# Designing a minibinder against flavodoxin

The target is flavodoxin from Gammaproteobacteria: MLKIIFGTESGNAEMAAEDMATALNDSGITATAVAMDTYDVAEIANEEHIILMTSTYGEGELPMTAAPFYESLKASSPDLKGVKFSAFGLGDSTYETYNQAIKSLINLMQDLGAKQVGEPGFHDAALPYAVSDMAVCWASRQFIIAN

The starting minibinder is: MSEKEKELMRLMEQTKEALKKLRELMKPLKDDEISVGYFNQLQRFFAWIQRKIKEGDPIEPLLKSAKNALHMMKKFEVYLKELIKEKRARGEIN

Predicted structure:
């Protein structure tokens, strides 16, 4: 089971995570999208491989659904040795804090011992590219084509 | 109906009208893969919000989603108008 744990403020990351889960399931990889604010952080040390997906809000802040996840993870500081993760960020390159939210999550996961697998994916709202297409294409390269 | 629910319905109507304008602008751009893909995403996002409203999702996140959808559509309208102007100047479309 591949969990896509998403943070969103305006719904785009949620829709993209749902579309990514659909694409992975259609290819034979069992996947589900889970909101960061409903995910039980106590289970994260038991995960084999997760996808972290979040938008960046305001001045590089985590969106509303991601902030509780980040704070809970930081406070409990579980040992994530043996946990693998891949990361996809939604941002806007017209801001100096472009994709800072996903970068903050990457840093926290690595500080806790998790191993990032593959290159991070990014979507840029300053360009007219569909977020779901970018997310699905990235996931396909990471999980369907590469293996 | 609460004031926030009335606001959401008004935003969804505005977004629906924005999609109608975008559909007209897309007519000369059928071969522009980037624009077609992005337009398709905007239609899907609108439908996604409609589904969440029907499912009874909380109003505050839905207001944020509807405002974002309208913003994305108006921004894309500006982009498409400029793209059409450029393509006409180059003789690529009528």
């Amino acid at each position: 089971m591949l969990k896509i744990i998403f943070g969103t403020e305006s719904g785009n990351a949620e829709m993209a995570a749902e579309d990514m889960a659909t694409a992975l399931n259609d290819s034979g990889i069992t996947a589900t999208a889970v909101a960061m604010d409903t995910y039980d952080v106590a289970e994260i040390a038991n995960e084999e491989h997760i996808i972290l997906m979040t938008s960046t809000y305001g001045e590089g802040e985590l969106p509303m659904t991601a902030a509780p996840f980040y704070e809970s993870l930081k406070a409990s500081s579980p040992d994530l040795k043996g946990v693998k993760f891949s990361a996809f960020g939604l941002g806007d390159s017209t801001y100096e804090t472009y994709n800072q939210a996903i970068k903050s999550l990457i840093n926290l996961m690595q500080d806790l011992g998790a191993k990032q697998v593959g290159e991070p994916g990014f979507h840029d709202a300053a360009l007219p590219y569909a977020v779901s297409d970018m997310a699905v294409c990235w996931a396909s390269r990471q999980f369907i084509i590469a293996n | 109906m609460s004031e926030k629910e009335k606001e959401l319905m008004r935003l969804m109507e505005q977004t629906k009208e924005a999609l109608k304008k975008l559909r007209e602008l897309m007519k000369p751009l059928k071969d522009d893969e980037i624009s077609v893909g992005y337009f398709n995403q905007l239609q899907r996002f609108f439908a996604w919000i409609q589904r969440k409203i029907k499912e009874g999702d909380p109003i505050e996140p839905l207001l944020k989603s509807a405002k974002n959808a309208l913003h994305m559509m108006k921004k894309f309208e500006v982009y498409l108008k400029e793209l059409i102007k450029e393509k006409r100047a180059r003789g690529e479309i009528n």

All structures and binding outcomes here are computed predictions, with no experiment behind them.

## 1. Arg44Lys and Phe45Asn

With the binder substitutions Arg44Lys and Phe45Asn, does the mutant hold the target more tightly than the incumbent, the best design so far?

Seemingly not; its predicted grip loosens greatly. In the starting binder's helix 2, Phe45 rests against target Gly11, Asn12 and Met15, while Arg44 only grazes the target. The mutant cannot be placed reliably. Losing the aromatic ring is a plausible cause, but the substitutions are not separated.

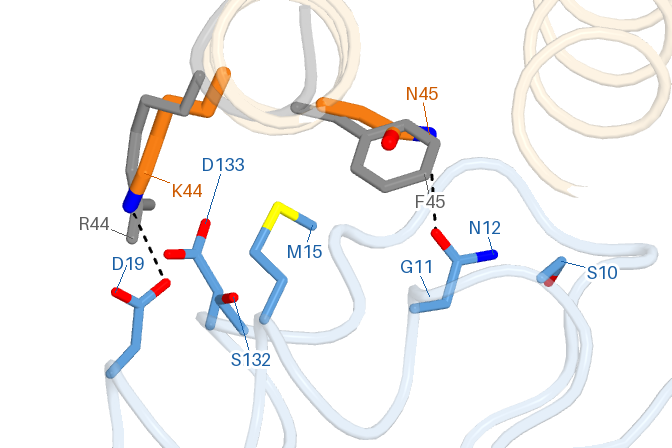
Phe45Asn and Arg44Lys near target Gly11, Asn12, Met15 and Asp133, with old side chains gray, new ones orange and target residues blue. These views use one predicted model apiece and draw its polar contacts as dashes; the description keeps to bonds found in a majority of the models.

## 2. Gln41Leu

Could you check whether Gln41Leu gives the target a stronger partner?

No, an equivalent one is predicted, so the incumbent stays. Gln41, in helix 2, touches target Ala130 and Val131 and hydrogen-bonds to the Val131 backbone. Leucine loses that bond but adds contact with target Met15, apparently an even trade.

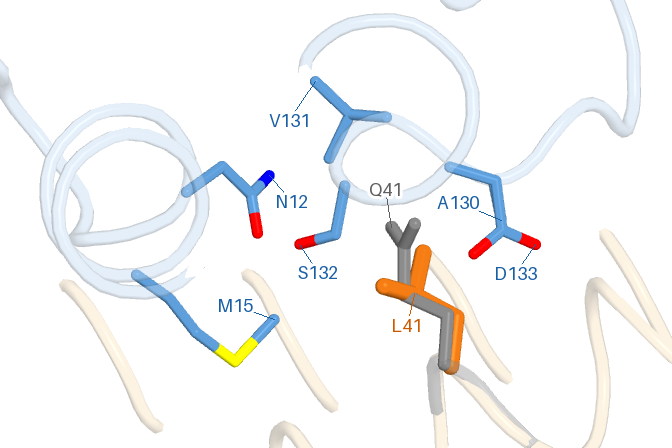
Gln41Leu near target Met15, Ala130 and Val131.

## 3. Arg44Pro and Trp48Tyr

Would you estimate that Arg44Pro with Trp48Tyr improves, impairs or maintains binding?

It likely impairs predicted binding severely, and no dependable pose emerges. Trp48, in helix 2, covers target Gly11, Glu14 and Met15 and hydrogen-bonds to Glu18. Tyrosine is smaller, and proline may distort the helix at position 44, so either could contribute.

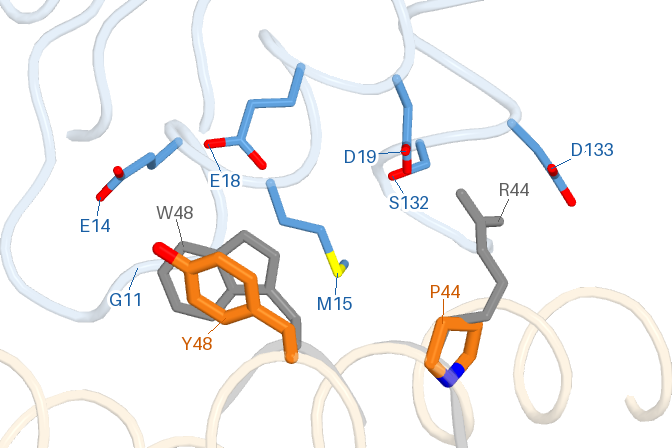
Trp48Tyr and Arg44Pro, laid onto the earlier design's pose, near target Glu14, Met15, Glu18 and Asp19.

## 4. Lys52Ser

Can you tell whether Lys52Ser improves or worsens binding?

It worsens predicted binding greatly. Lys52, in helix 2, forms a salt bridge with target Glu18, and the mutant's position on the target is uncertain. Short, neutral serine cannot replace that pairing, which suggests this acidic patch needs a positive partner.

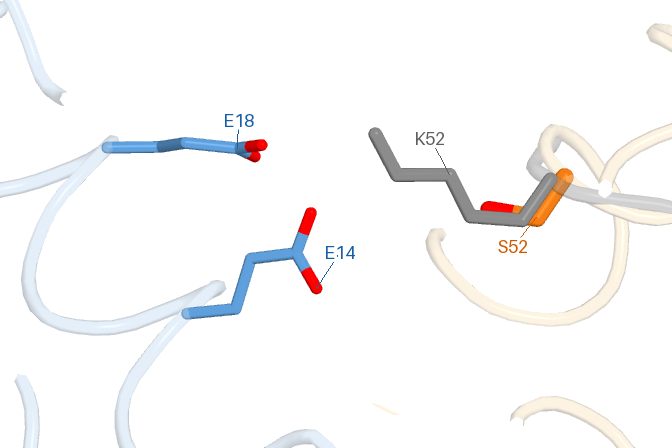
Lys52Ser, laid onto the earlier design's pose, near target Glu14 and Glu18.

## 5. Gln41Glu

What does Gln41Glu do to binding?

It strengthens predicted binding, and this mutant becomes the incumbent. Glutamate keeps glutamine's contacts, touches target Met15 and adds a hydrogen bond to the backbone of target Ser132. Binder Phe76 also meets target Pro128. A carboxylate can accept bonds from neighbouring backbone NH groups, which may explain why a negative charge suits this spot on an acidic target.

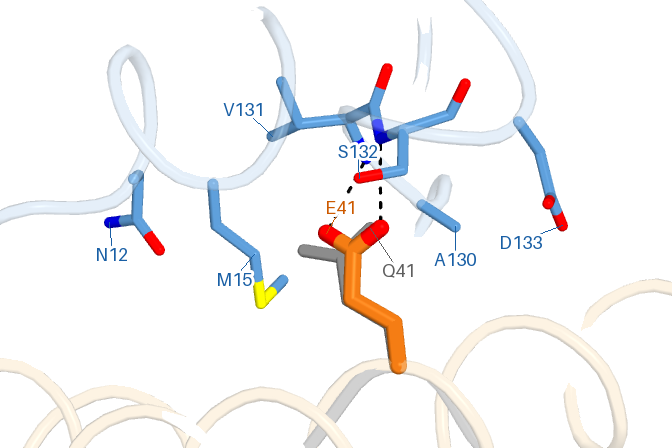
Gln41Glu near target Met15, Ala130, Val131 and Ser132.

## 6. Phe45Arg and Ser65Ala

In what direction, if any, would Phe45Arg with Ser65Ala move binding?

Downward, the prediction says. Arg45 hydrogen-bonds to target Asn12 and still touches Met15, but loses phenylalanine's contact with Gly11. In helix 3, Ala65 lacks the hydroxyl that bonds Ser65 to the target's Ser10 backbone. Binder Arg44 also switches its salt bridge from target Asp19 to Asp133. This mutant alone cannot apportion the loss.

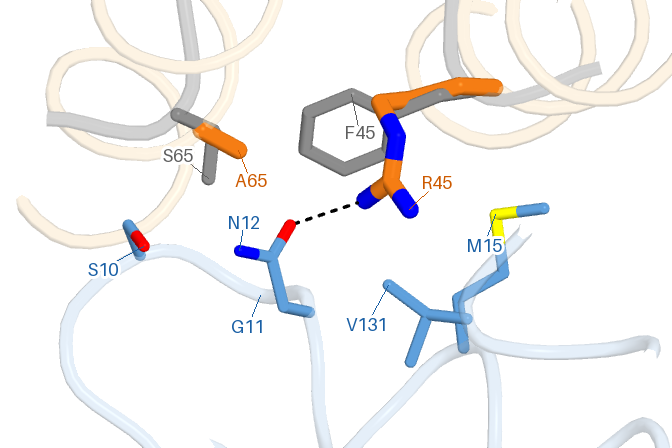
Phe45Arg and Ser65Ala near target Ser10, Gly11, Asn12 and Met15.

## 7. Lys75Ile

Does the Lys75Ile mutant hold on to the target more tightly?

Seemingly not; its modelled grip is far looser. Lys75 reaches from helix 3 to hydrogen-bond with the backbone of target Ala125, whereas isoleucine makes no lasting contact. Reaching this loop probably takes a long hydrogen-bond donor.

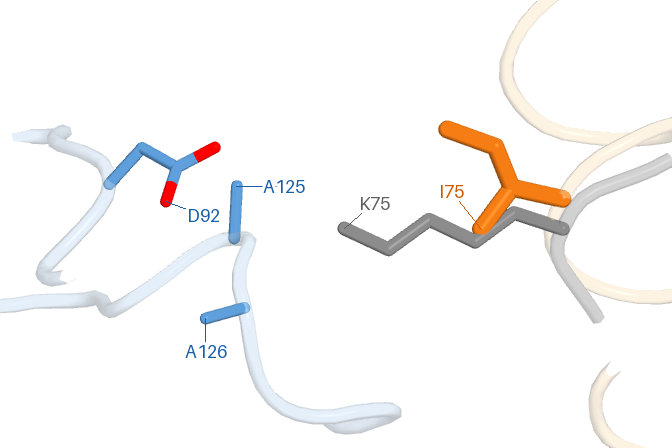
Lys75Ile near target Asp92, Ala125 and Ala126.

## 8. Trp48Met

Could you check whether Trp48Met gives the target a stronger partner than the incumbent?

No, a much weaker one is predicted, with no trustworthy pose. Methionine is hydrophobic, but offers neither tryptophan's broad face for target Gly11, Glu14 and Met15 nor its ring NH for Glu18. Hydrophobicity alone appears insufficient here.

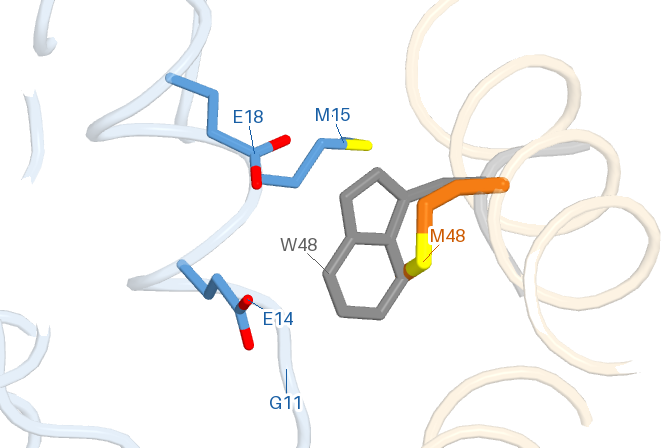
Trp48Met, laid onto the earlier design's pose, near target Gly11, Glu14, Met15 and Glu18.

## 9. Arg23Glu and Gly37Arg

Would you estimate that Arg23Glu with Gly37Arg improves, impairs or maintains binding?

It likely improves predicted binding, and both substitutions pass into the new incumbent. In helix 2, Gly37 only brushes the target, while Arg37 forms a salt bridge with target Asp133. Position 23, in helix 1, makes no consistent contact before or after. The bridge is a tempting explanation, but neither substitution is tested alone.

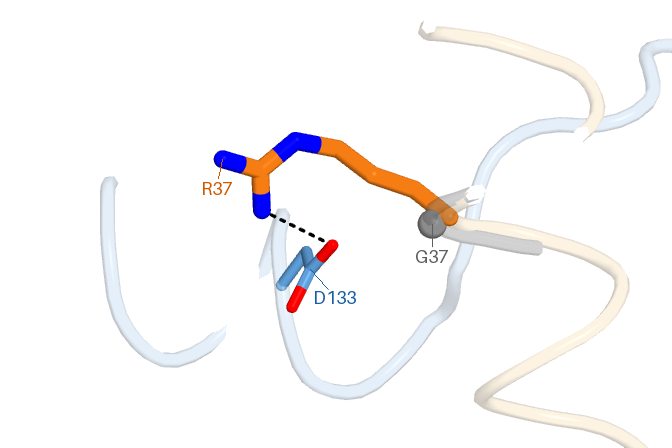
Gly37Arg near target Asp133.

## 10. Phe45Arg

Can you tell whether Phe45Arg alone improves or worsens binding?

It worsens predicted binding. Arginine hydrogen-bonds to target Asn12 and lies against Asn12 and Met15, but again leaves Gly11, and binder Phe76 loses target Pro128. Glycine's lack of a side chain exposes a surface that a flat ring probably covers better than a flexible, charged chain.

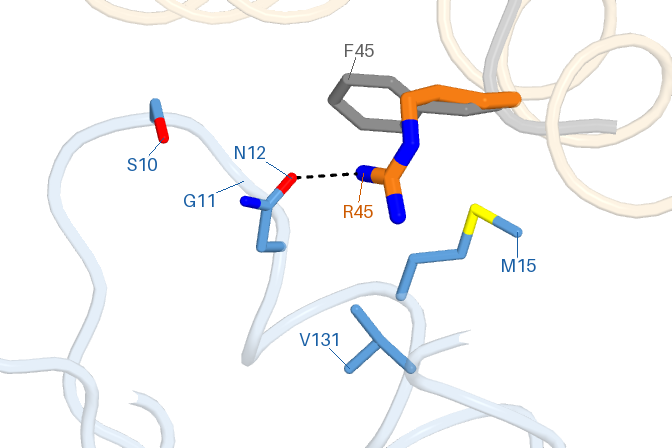
Phe45Arg near target Gly11, Asn12 and Met15.

## 11. Tyr38Ile

What does Tyr38Ile do to binding?

It weakens predicted binding. Either side chain at this helix 2 position touches target Pro128 and Tyr129, so those contacts do not explain the drop. However, binder Ile34 loses target Tyr129 and binder Phe76 loses target Pro128, hinting that the aromatic ring helps seat its neighbours against this loop.

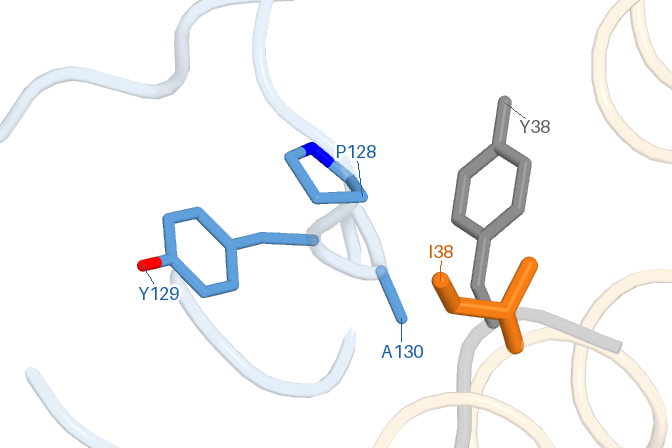
Tyr38Ile near target Pro128, Tyr129 and Ala130.

## 12. Met72Arg

In what direction, if any, would Met72Arg move binding?

Upward in the prediction, making this mutant the incumbent. Met72, in helix 3, simply leans on target Asn12, whereas arginine hydrogen-bonds to it. A long donor seems to suit that polar amide, even though binder Glu41 loses contact with target Met15.

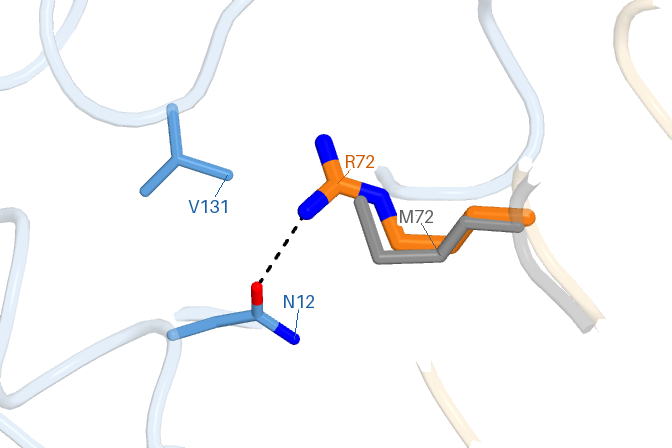
Met72Arg near target Asn12 and Val131.

## 13. Arg72Asn

Does the Arg72Asn mutant hold on to the target more tightly?

Seemingly not; its computed grip loosens. Arginine's hydrogen bond to target Asn12 gives way to a glancing contact. Asparagine can also donate hydrogen bonds, so its shorter reach is the likely problem.

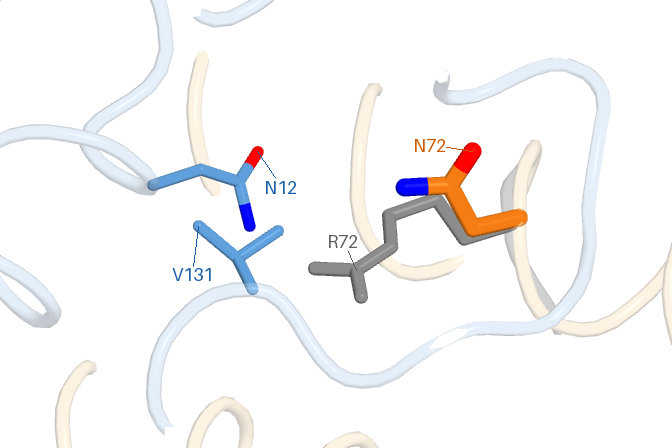
Arg72Asn near target Asn12 and Val131.

## 14. Glu41Phe

Could you check whether Glu41Phe gives the target a stronger partner?

No, a weaker one is expected. Phenylalanine touches target Met15, Ala130 and Val131 but cannot bond to the Val131 and Ser132 backbone. Binder Arg72 and Lys75 lose their hydrogen bonds too. Since leucine was tolerated in place of glutamine, the ring's bulk may add to the cost.

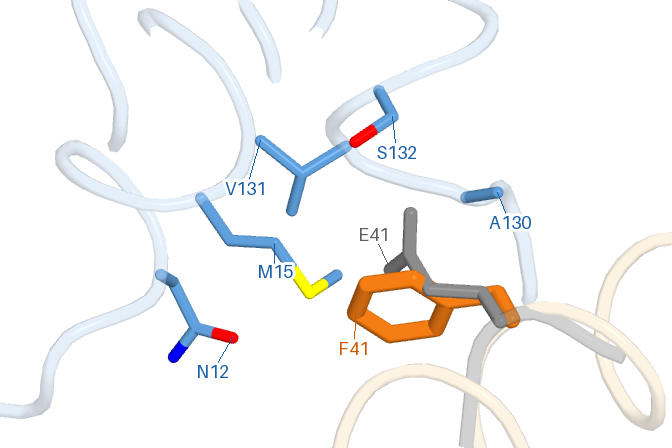
Glu41Phe near target Met15, Ala130, Val131 and Ser132.

## 15. Trp48Tyr

Would you estimate that Trp48Tyr alone improves, impairs or maintains binding?

It likely impairs predicted binding. Tyrosine still covers target Gly11, Glu14 and Met15, but hydrogen-bonds to Glu14 instead of Glu18, and binder Lys52 loses its salt bridge with target Glu18. Tryptophan's shape and ring NH apparently fit this patch best.

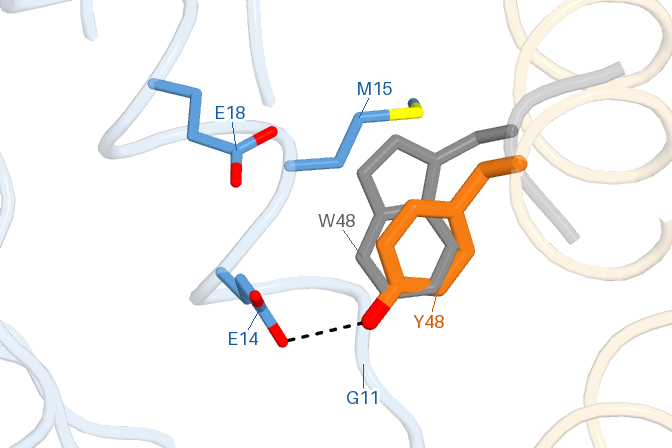
Trp48Tyr near target Gly11, Glu14, Met15 and Glu18.

## 16. Lys64Glu and Arg72Met

Can you tell whether Lys64Glu with Arg72Met improves or worsens binding?

It worsens predicted binding. In helix 3, Lys64 forms a salt bridge with target Glu9, which the like-charged Glu64 hardly reaches. Met72 gives up arginine's hydrogen bond to target Asn12. Charge repulsion may contribute, but undoing the earlier gain at position 72 could be enough by itself.

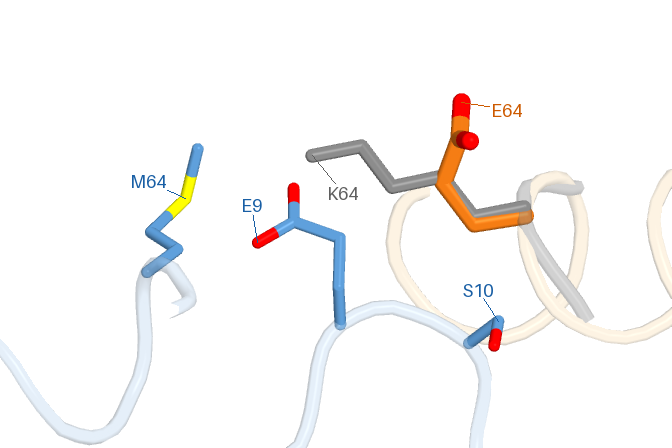
Lys64Glu near target Glu9, Ser10 and Met64.

## The best design

The mutant from trial 12 is the best overall, carrying Arg23Glu, Gly37Arg, Gln41Glu and Met72Arg. Its interface is confidently modelled, and its predicted binding is far better than the starting binder's.

Its sequence is: MSEKEKELMRLMEQTKEALKKLEELMKPLKDDEISVRYFNELQRFFAWIQRKIKEGDPIEPLLKSAKNALHRMKKFEVYLKELIKEKRARGEIN

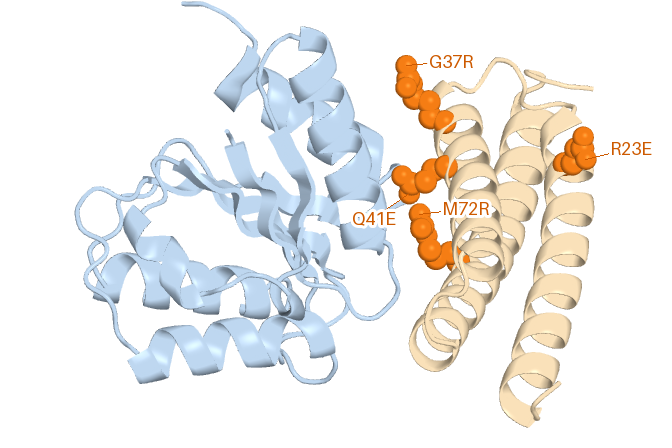
The final complex, with the target pale blue, the binder pale orange and side chains that differ from the start as orange spheres.

## What this target wants

The predictions favor aromatic residues along binder helix 2: Phe45 and Trp48 over the target's Gly11 and Met15, and Tyr38 against its Pro128 and Tyr129. Binder Ile34, Phe76 and Tyr79 also pack around that proline.

They favor long, positive side chains facing the target's acids, most clearly Lys52 at target Glu14 and Glu18. Binder Arg37, Arg44 and Lys64 pair with target Asp133, Asp19 and Glu9, respectively, though their individual worth is untested.

They also favor well-placed hydrogen bonds: binder Glu41 to the target backbone at Val131 and Ser132, Arg72 to target Asn12, and Lys75 to the target backbone at Ala125.

The predictions argue against replacing the aromatics at binder positions 38, 45 and 48, shortening the donors at 52, 72 and 75, or putting a bulky ring at 41.